A binder for this site on the probable chemoreceptor glutamine deamidase CheD from Formivibrio citricus faced a mixed chemical problem. The helices and adjoining loop set aromatic and small aliphatic side chains among arginines, glutamates and an aspartate, so covering nonpolar surface also meant accommodating charges of both signs. The binder was a 117-residue nanobody. All structures and binding outcomes here were computed, and none was measured experimentally.

Target sequence: MNKRQEQGEAKRGAYLDPRFRLPLISLMPGEFQAGRGETGFTTLLGSCVAACIWDQDTGIGGMNHFLLPDSGDIDPTHAGWAKAARYGDHAMELLINKLIALGARREHLCAKLFGGGAVLAGSTSLIGERNAEFARRYLEIEGIQVMAQDLGGPLARQAYFFPANGEAFVRRITGTNRDLVMREIAFAKQLQQEETQGSVFLF

Starting nanobody: QVQLVESGGGLVQPGGSLRLSCAASRSLLGFLVLGWYRQAPGKERESVASHLLGKFIGYADSVKGRFTISRDNAKNTVYLQMNSLKPEDTAVYYCTTLAARERPDSWGQGTQVTVSS

Modelled complex:
């Protein structure tokens, strides 16, 4: 069967964060989750982007964590960028479909965006820009208003999002985070390999 | 479902120029990727040029410096300006688009370009 790591629903349970005194679910790269209560979501972002999307009327909402596969360096033409855009489209589709399944209405959705930082060597600043631009453009095309953003720049971020009232918090992280860098490299490498191993959603 | 119609192909001598057009049945602003592929007889389709998110442009190495992708949003039209044409550019050229939540990608019928003395 399919052994590659796909973008999927985070399965780990919530923990109580002493700062917020609310349950939080932590998301790893390639994960998303949504909910209908006080539970929030958090994720550590380098060049990846988190889209925080919620229904303003119900407070149903969630967060994803993705990057575009870097097929542009290998195939900078339509084929490479189509693959990257399809991955990003799927990442957004999974989150939005989960929100709708929970009872959100598409016309009530709005968003906040975080990440897209230049946290790897200088060449990676373009990767973060592409991820951020994809998220902004996707939401614009889909008619989902971005209410706030903290994108780009040289710093990593820890983002927190609470769908019940749409509040988000960002802590910018100074200094080099080697664990984050290695994690993003591994995730990017995994995405480059998915087409050669997988038999699921291709094209 | 978007409809794409390519035009502007034809027979041209080596060193010549052609401009291909691709008319879309709806606004180009709604697409994530716009691009051009070509397929020569007996060969697989290959990507030629692409325009990601209206901001990032890429070209195959074999056409860099000779081909330019552009767009006119008011006319819902994507262009491929092809200069310094070579016999190896002979192919059917296809316009393609990628939209959010729509599968598969949309393709035109193609337009023939023949570079021959």
């Amino acid at each position: 069967m399919n052994k590659r790591q796909e973008q999927g629903e985070a399965k780990r349970g919530a923990y109580l964060d002493p700062r917020f005194r609310l349950p939080l679910i932590s998301l790893m790269p390639g994960e998303f989750q949504a909910g209908r209560g006080e539970t929030g979501f958090t994720t550590l972002l380098g060049s990846c982007v988190a889209a925080c999307i919620w229904d303003q009327d119900t407070g149903i909402g969630g967060m994803n964590h993705f990057l575009l596969p870097d097929s542009g360096d290998i195939d900078p033409t339509h084929a490479g960028w189509a693959k990257a855009a399809r991955y990003g489209d799927h990442a957004m589709e999974l989150l939005i479909n989960k929100l709708i399944a929970l009872g959100a209405r598409r016309e009530h959705l709005c968003a906040k965006l975080f990440g897209g930082g230049a946290v790897l060597a200088g060449s990676t600043s373009l990767i973060g820009e592409r991820n951020a631009e994809f998220a902004r453009r996707y939401l614009e095309i889909e008619g989902i208003q971005v209410m706030a953003q903290d994108l780009g720049g040289p710093l990593a971020r820890q983002a927190y999002f609470f769908p019940a009232n749409g509040e988000a918090f960002v802590r910018r992280i100074t200094g080099t985070n080697r664990d984050l860098v290695m994690r993003e490299i591994a995730f990017a490498k995994q995405l480059q390999q998915e087409e050669t191993q997988g038999s699921v959603f291709l094209f | 479902q978007v409809q794409l119609v390519e035009s502007g192909g034809g027979l041209v001598q080596p060193g010549g120029s052609l401009r291909l057009s691709c008319a879309a049945s709806r606004s180009l602003l709604g697409f994530l990727v716009l691009g051009w592929y070509r397929q020569a007889p007996g060969k697989e389709r290959e990507s030629v040029a692409s325009h990601l998110l209206g901001k990032f442009i890429g070209y195959a190495d074999s056409v860099k410096g000779r081909f330019t992708i552009s767009r006119d949003n008011a006319k819902n039209t994507v262009y491929l300006q092809m200069n310094s044409l070579k016999p190896e550019d002979t192919a059917v050229y296809y316009c393609t688009t990628l939209a959010a939540r729509e599968r598969p990608d949309s393709w035109g019928q193609g337009t023939q370009v023949t570079v021959s003395s």

Numbering runs sequentially along each chain and follows no antibody scheme. Each trial was compared with the parent sequence, meaning the best design up to that point. Target residues are labelled as such, and all others belong to the nanobody.

## Trial 1

Changing Phe56 to Trp, Arg103 to Tyr and Pro104 to Trp lowered predicted affinity. In CDR2, Trp56 kept the phenylalanine's contacts with target Arg130 and Glu133 and also reached target Trp81 and Glu129. In CDR3, Tyr103 lay against target Phe203 but gave up the arginine's salt bridges to target Asp89 and Glu93, while Trp104 only grazed the target. The added aromatic surface may not have repaid the lost charge pairing. The parent sequence was kept.

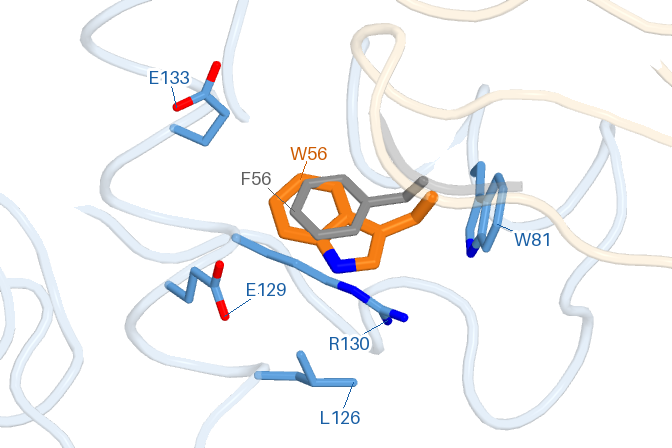
Phe56 to Trp near target Trp81, Glu129, Arg130 and Glu133, with the old side chain in gray, the new one in orange and target residues in blue. Each close-up shows one of several predicted models, with close polar atoms joined by dashes; the discussion ignores those that don't recur across predictions.

## Trial 2

Leu32 to Ala, in CDR1, was predicted to impair binding severely. The leucine had rested against target Phe134, and the model could not place the variant reliably. This lone change suggested that a methyl group was too short to cover that aromatic surface. Leu32 stayed.

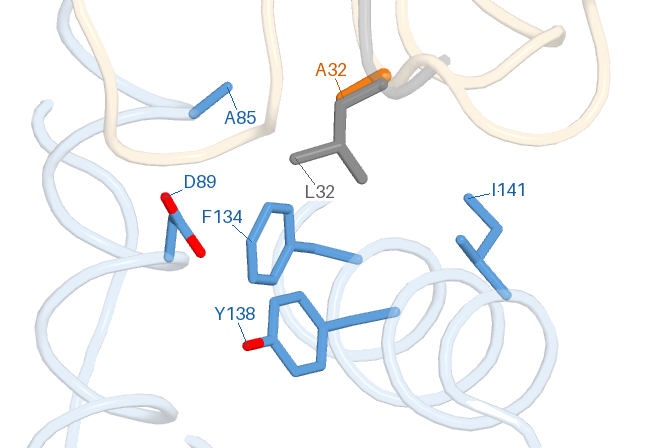
Leu32 to Ala, overlaid on the parent pose, near target Phe134, Tyr138 and Ile141.

## Trial 3

With Leu32 to Gly, Phe56 to Tyr and Leu98 to Tyr, the nanobody was far less likely to bind, by the model, and was discarded. No dependable pose emerged. Glycine removed the side chain that had met target Phe134, which, given trial 2, could have been enough to explain the loss. Neither tyrosine could be judged separately.

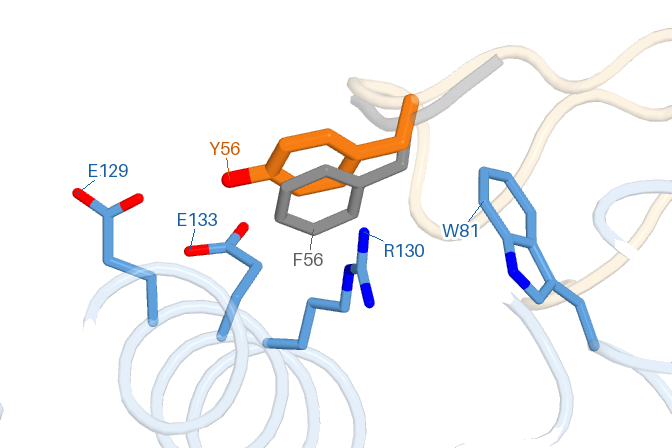
Phe56 to Tyr, overlaid on the parent pose, near target Trp81, Arg130 and Glu133.

## Trial 4

Predicted affinity decreased sharply with Phe56 to Ser, Tyr59 to Asn and Leu98 to Met, and the parent sequence stood. The binding geometry was uncertain. In the parent, Phe56 had lain against target Arg130 and Glu133, Leu98 had met target Ala82, Ala85 and Arg86, and Tyr59 had been peripheral. Loss of the ring at 56 was a plausible but unproven cause.

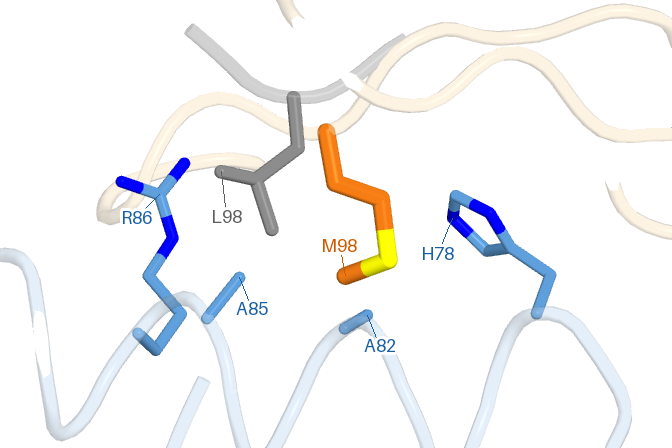
Leu98 to Met, overlaid on the parent pose, near target Ala82, Ala85 and Arg86.

## Trial 5

Gly54 to Pro, Lys55 to Thr and Leu98 to Tyr were together predicted to improve binding, and the variant became the parent sequence. Pro54 leaned on target Glu133, where glycine had made no steady contact, and may have stiffened CDR2. Thr55 hydrogen-bonded to the same glutamate through both backbone and side chain, and its arrival removed a positive charge near target Arg136. Tyr98 hydrogen-bonded to target Asp89.

Elsewhere, the Phe31 backbone bonded to target Arg137 and Leu32 reached target Tyr138 and Ile141, while framework Tyr37 lost its hold on target His78 and Ala79. No single change could be credited.

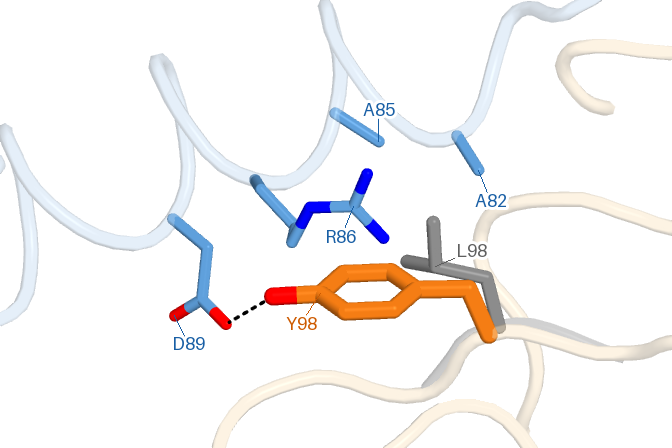
Leu98 to Tyr near target Ala82, Ala85, Arg86 and Asp89.

## Trial 6

Ser50 to Pro, in CDR2, made predicted affinity much lower and was rejected. The serine had sat against target Gly80 and Trp81 and hydrogen-bonded to the backbone of target Ala79 and Trp81. The variant could not be positioned with confidence. Proline has neither a hydroxyl nor an amide hydrogen, so it probably forfeited those bonds and may also have distorted the strand.

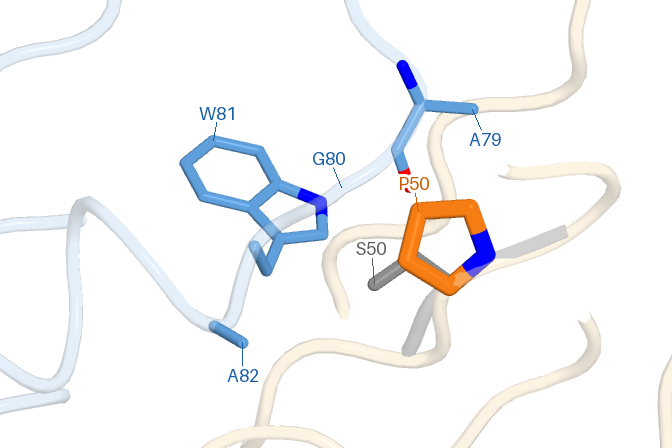
Ser50 to Pro, overlaid on the parent pose, near target Ala79, Gly80 and Trp81.

## Trial 7

The combination of Phe31 to Asp, Gly58 to Asp and Arg103 to Ile was far less likely to bind, by the model, and was dropped. It yielded no reliable complex. Isoleucine could not reproduce the salt bridges from Arg103 to target Asp89 and Glu93, and Asp58 put a charge where glycine had skirted target Ala79 and Trp81. Phe31 had bonded through its backbone, so the cost of losing its ring was unclear.

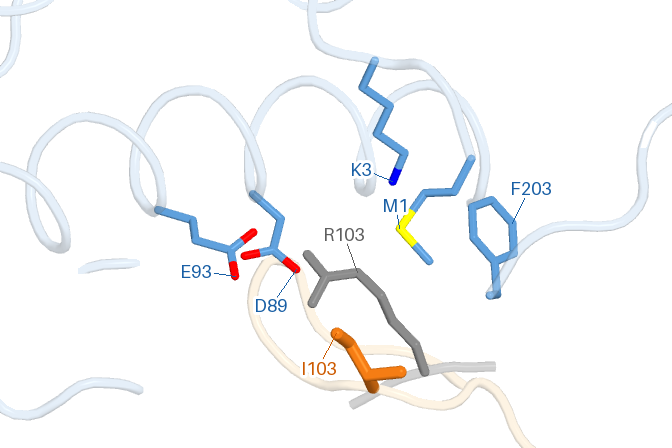
Arg103 to Ile, overlaid on the parent pose, near target Asp89, Glu93 and Phe203.

## Trial 8

Val33 to Leu, His51 to Gly and Leu53 to Trp caused a large decrease in predicted affinity and were not kept. Val33 had fitted against target Trp81 and Ala82, Leu53 against target Arg137, and His51 had only brushed target Trp81. Larger side chains may have crowded the interface, or glycine may have loosened CDR2, but without a trustworthy pose these explanations could not be separated.

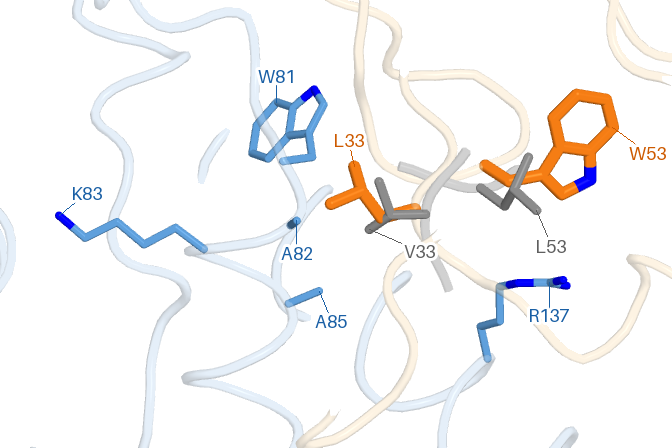
Val33 to Leu and Leu53 to Trp, overlaid on the parent pose, near target Trp81, Ala82 and Arg137.

## Trial 9

Leu53 to Tyr, Thr55 to Arg and Tyr59 to Phe were predicted to impair binding greatly, leaving the parent sequence in place. Tyr53 still met target Arg137, Arg55 formed salt bridges with target Glu129 and Glu133, and Phe59 made a backbone hydrogen bond with target Ile74. However, the threonine's hydrogen bonds to target Glu133 disappeared, as did the packing of Ser47 and Ser50 against target residues 79 to 81. The new, probably exposed ion pairs may have been worth less than that close fit.

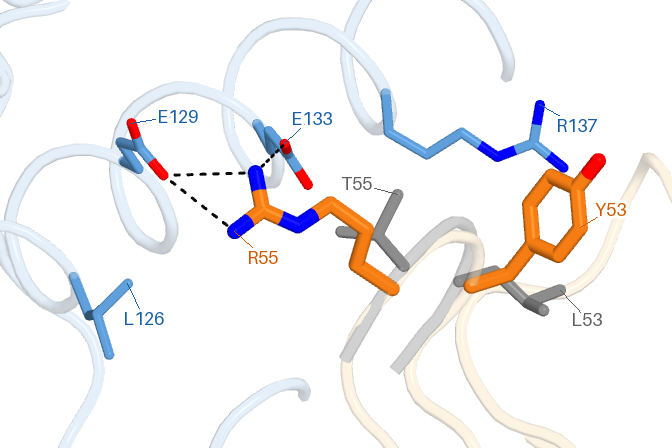
Thr55 to Arg and Leu53 to Tyr near target Glu129, Glu133 and Arg137.

## Trial 10

Predicted affinity increased with Leu29 to Asp, Gly30 to Ser and Gly58 to Ala, and all three were carried forward. Asp29 kept the backbone hydrogen bond to target Arg137, and Ser30 remained marginal. Ala58 settled against target Trp81, which glycine had hardly reached. Leu32 gained contact with target Arg137, while Arg103 lost its salt bridge to target Glu93. The new methyl group, or reduced flexibility after replacing two glycines, may have contributed.

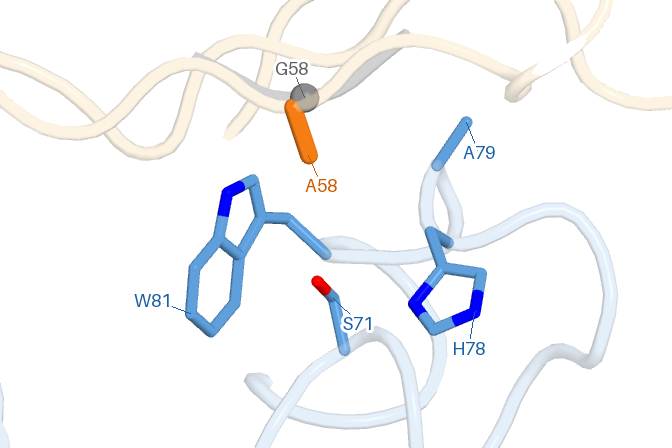
Gly58 to Ala near target His78, Ala79 and Trp81.

## Trial 11

Tyr98 to Val made the nanobody more likely to bind, by the model, and gave the next parent sequence. Valine surrendered the hydrogen bond to target Asp89 and nestled against target Ala82 and Arg86. The backbones of Ala99 and Glu102 gained hydrogen bonds to target Arg86, and Arg103 recovered its salt bridge to target Glu93, although Leu32 lost contact with target Arg137 and Ile141. A compact side chain apparently let CDR3 seat better. Tyrosine's presence in the successful trial 5 had therefore not made it the best choice here.

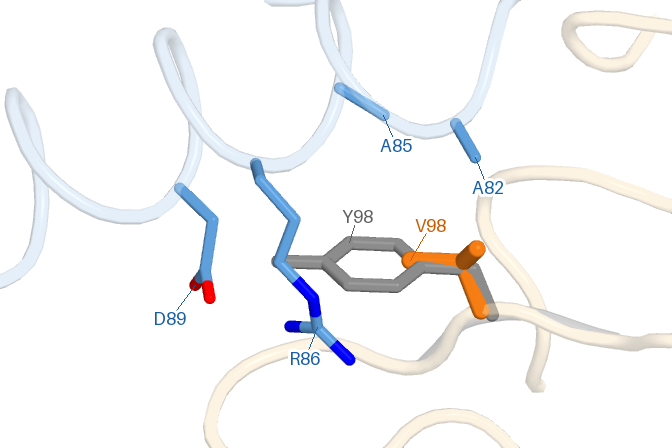
Tyr98 to Val near target Ala82, Ala85, Arg86 and Asp89.

## Trial 12

Arg103 to His left predicted affinity about the same and was not adopted. Histidine exchanged the salt bridges to target Asp89 and Glu93 for a hydrogen bond to that glutamate and contact with target Arg86 and Phe203. It also removed a like-charge pairing with target Arg86. These effects may have balanced, and the salt bridges were evidently replaceable.

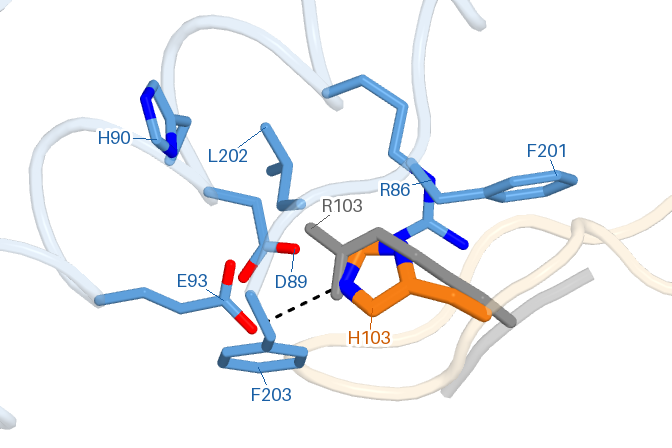
Arg103 to His near target Arg86, Asp89, Glu93 and Phe203.

## Trial 13

With Val98 to Ile, predicted affinity was essentially unchanged, so valine stayed. Isoleucine touched the same target Ala82 and Arg86, while Val33 lost contact with that alanine. The position appeared to accept either beta-branched side chain, with no benefit from the extra carbon.

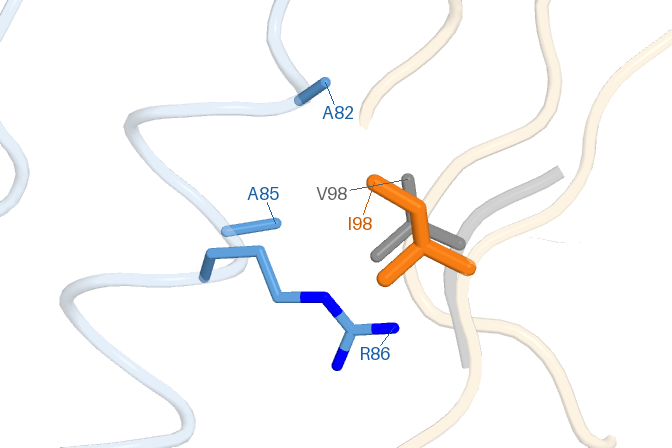
Val98 to Ile near target Ala82, Ala85 and Arg86.

## Trial 14

Predicted affinity was far lower after Pro54 to Gly, Val98 to Leu and Arg101 to Lys, and the set was rejected. Gly54 lost the proline's contact with target Glu133, and the backbone hydrogen bonds from Thr55 to that glutamate and from Phe31 to target Arg137 also disappeared. Leu98 added contact with target Ala85. Lys101 kept the salt bridge to target Glu142 but no longer lay against target Arg106. A looser CDR2 was one possible cause, and a new salt bridge from Asp29 to target Arg137 did not rescue the variant.

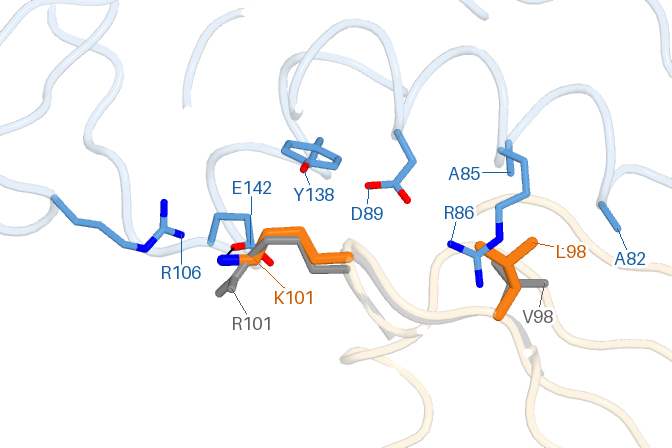
Arg101 to Lys and Val98 to Leu near target Ala85, Arg86, Arg106 and Glu142.

## Trial 15

Asp29 to Ser was predicted to have little effect on binding, and the parent sequence was retained. Serine made the same backbone hydrogen bond to target Arg137 as aspartate and leucine had. The negative charge thus seemed unnecessary, and an unlikely source of the gain in trial 10.

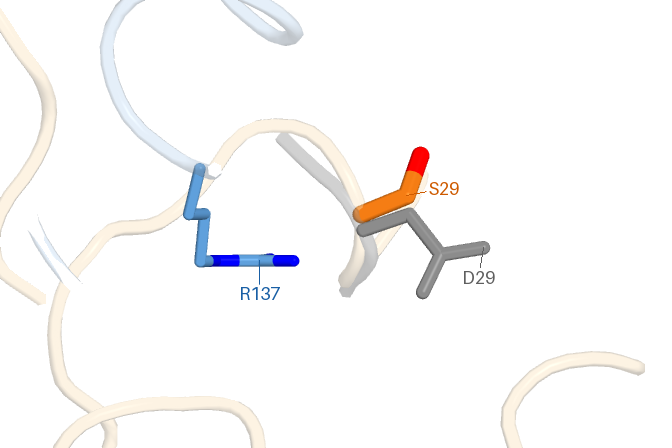
Asp29 to Ser near target Arg137.

## Trial 16

A variant with Ser30 to Leu, Ile57 to Val and Ala100 to Pro was about as likely to bind as its parent, by the model, and was not taken forward. Positions 30 and 57 remained at the fringe of the interface. Pro100 kept the alanine's contacts with target Tyr138 and Glu142 and added target Ile141, while Arg101 stopped packing against that glutamate. The extra contact brought no net advantage.

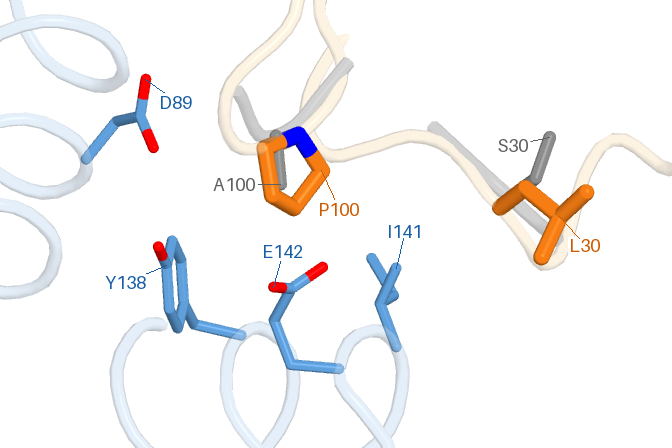
Ala100 to Pro and Ser30 to Leu near target Tyr138, Ile141 and Glu142.

## Trial 17

Asp29 to Tyr, Thr55 to Arg and Phe56 to Glu were predicted to impair binding heavily and were discarded. The model found no convincing arrangement. Phe56 had lain against target Trp81, Glu129, Arg130 and Glu133, so glutamate probably both removed packing and introduced repulsion. Arg55 also replaced the threonine that had bonded to target Glu133. The share of each change remained unknown.

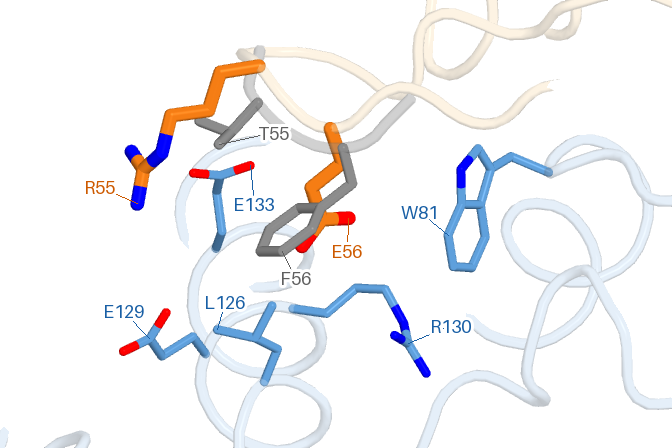
Phe56 to Glu and Thr55 to Arg, overlaid on the parent pose, near target Trp81, Glu129 and Glu133.

## Resulting design

The best design came from trial 11. It differed from the start by Asp29, Ser30, Pro54, Thr55, Ala58 and Val98, had a much higher predicted affinity, and was modelled with a confident interface.

Final nanobody: QVQLVESGGGLVQPGGSLRLSCAASRSLDSFLVLGWYRQAPGKERESVASHLLPTFIAYADSVKGRFTISRDNAKNTVYLQMNSLKPEDTAVYYCTTVAARERPDSWGQGTQVTVSS

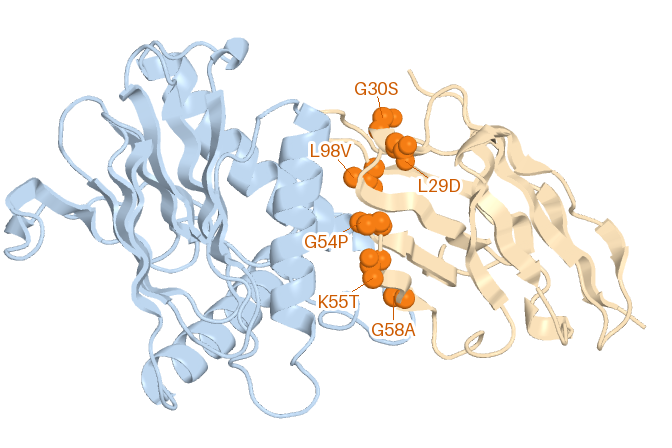
The final complex, with the target in pale blue, the nanobody in pale orange and side chains differing from the start as orange spheres.

## What the predictions favored

Single changes gave the clearest guidance. The predictions favored leucine over alanine at 32, against target Phe134 and Tyr138, and serine over proline at 50, beside the backbone of target Trp81. At 98, next to target Ala82 and Arg86, they favored valine or isoleucine over tyrosine. Position 103 accepted arginine or histidine as a polar partner for target Glu93, and position 29 accepted aspartate or serine, binding target Arg137 through its backbone.

Grouped changes gave weaker support for Pro54 and Thr55 at target Glu133, and for Phe56 and a small nonpolar Ala58 against target Trp81. In the final model, Val33 and Leu52 also covered that tryptophan, Arg101 paired with target Glu142, and Asp105 and the CDR3 backbone held target Arg86.

The predictions argued against shortening Leu32 or placing proline at 50 and, less certainly, against arginine at 55, replacing Phe56, or enlarging residues 33 and 53. Added bulk and new salt bridges did not by themselves signal a gain, and the favored designs combined close-fitting side chains with hydrogen bonds involving the backbone.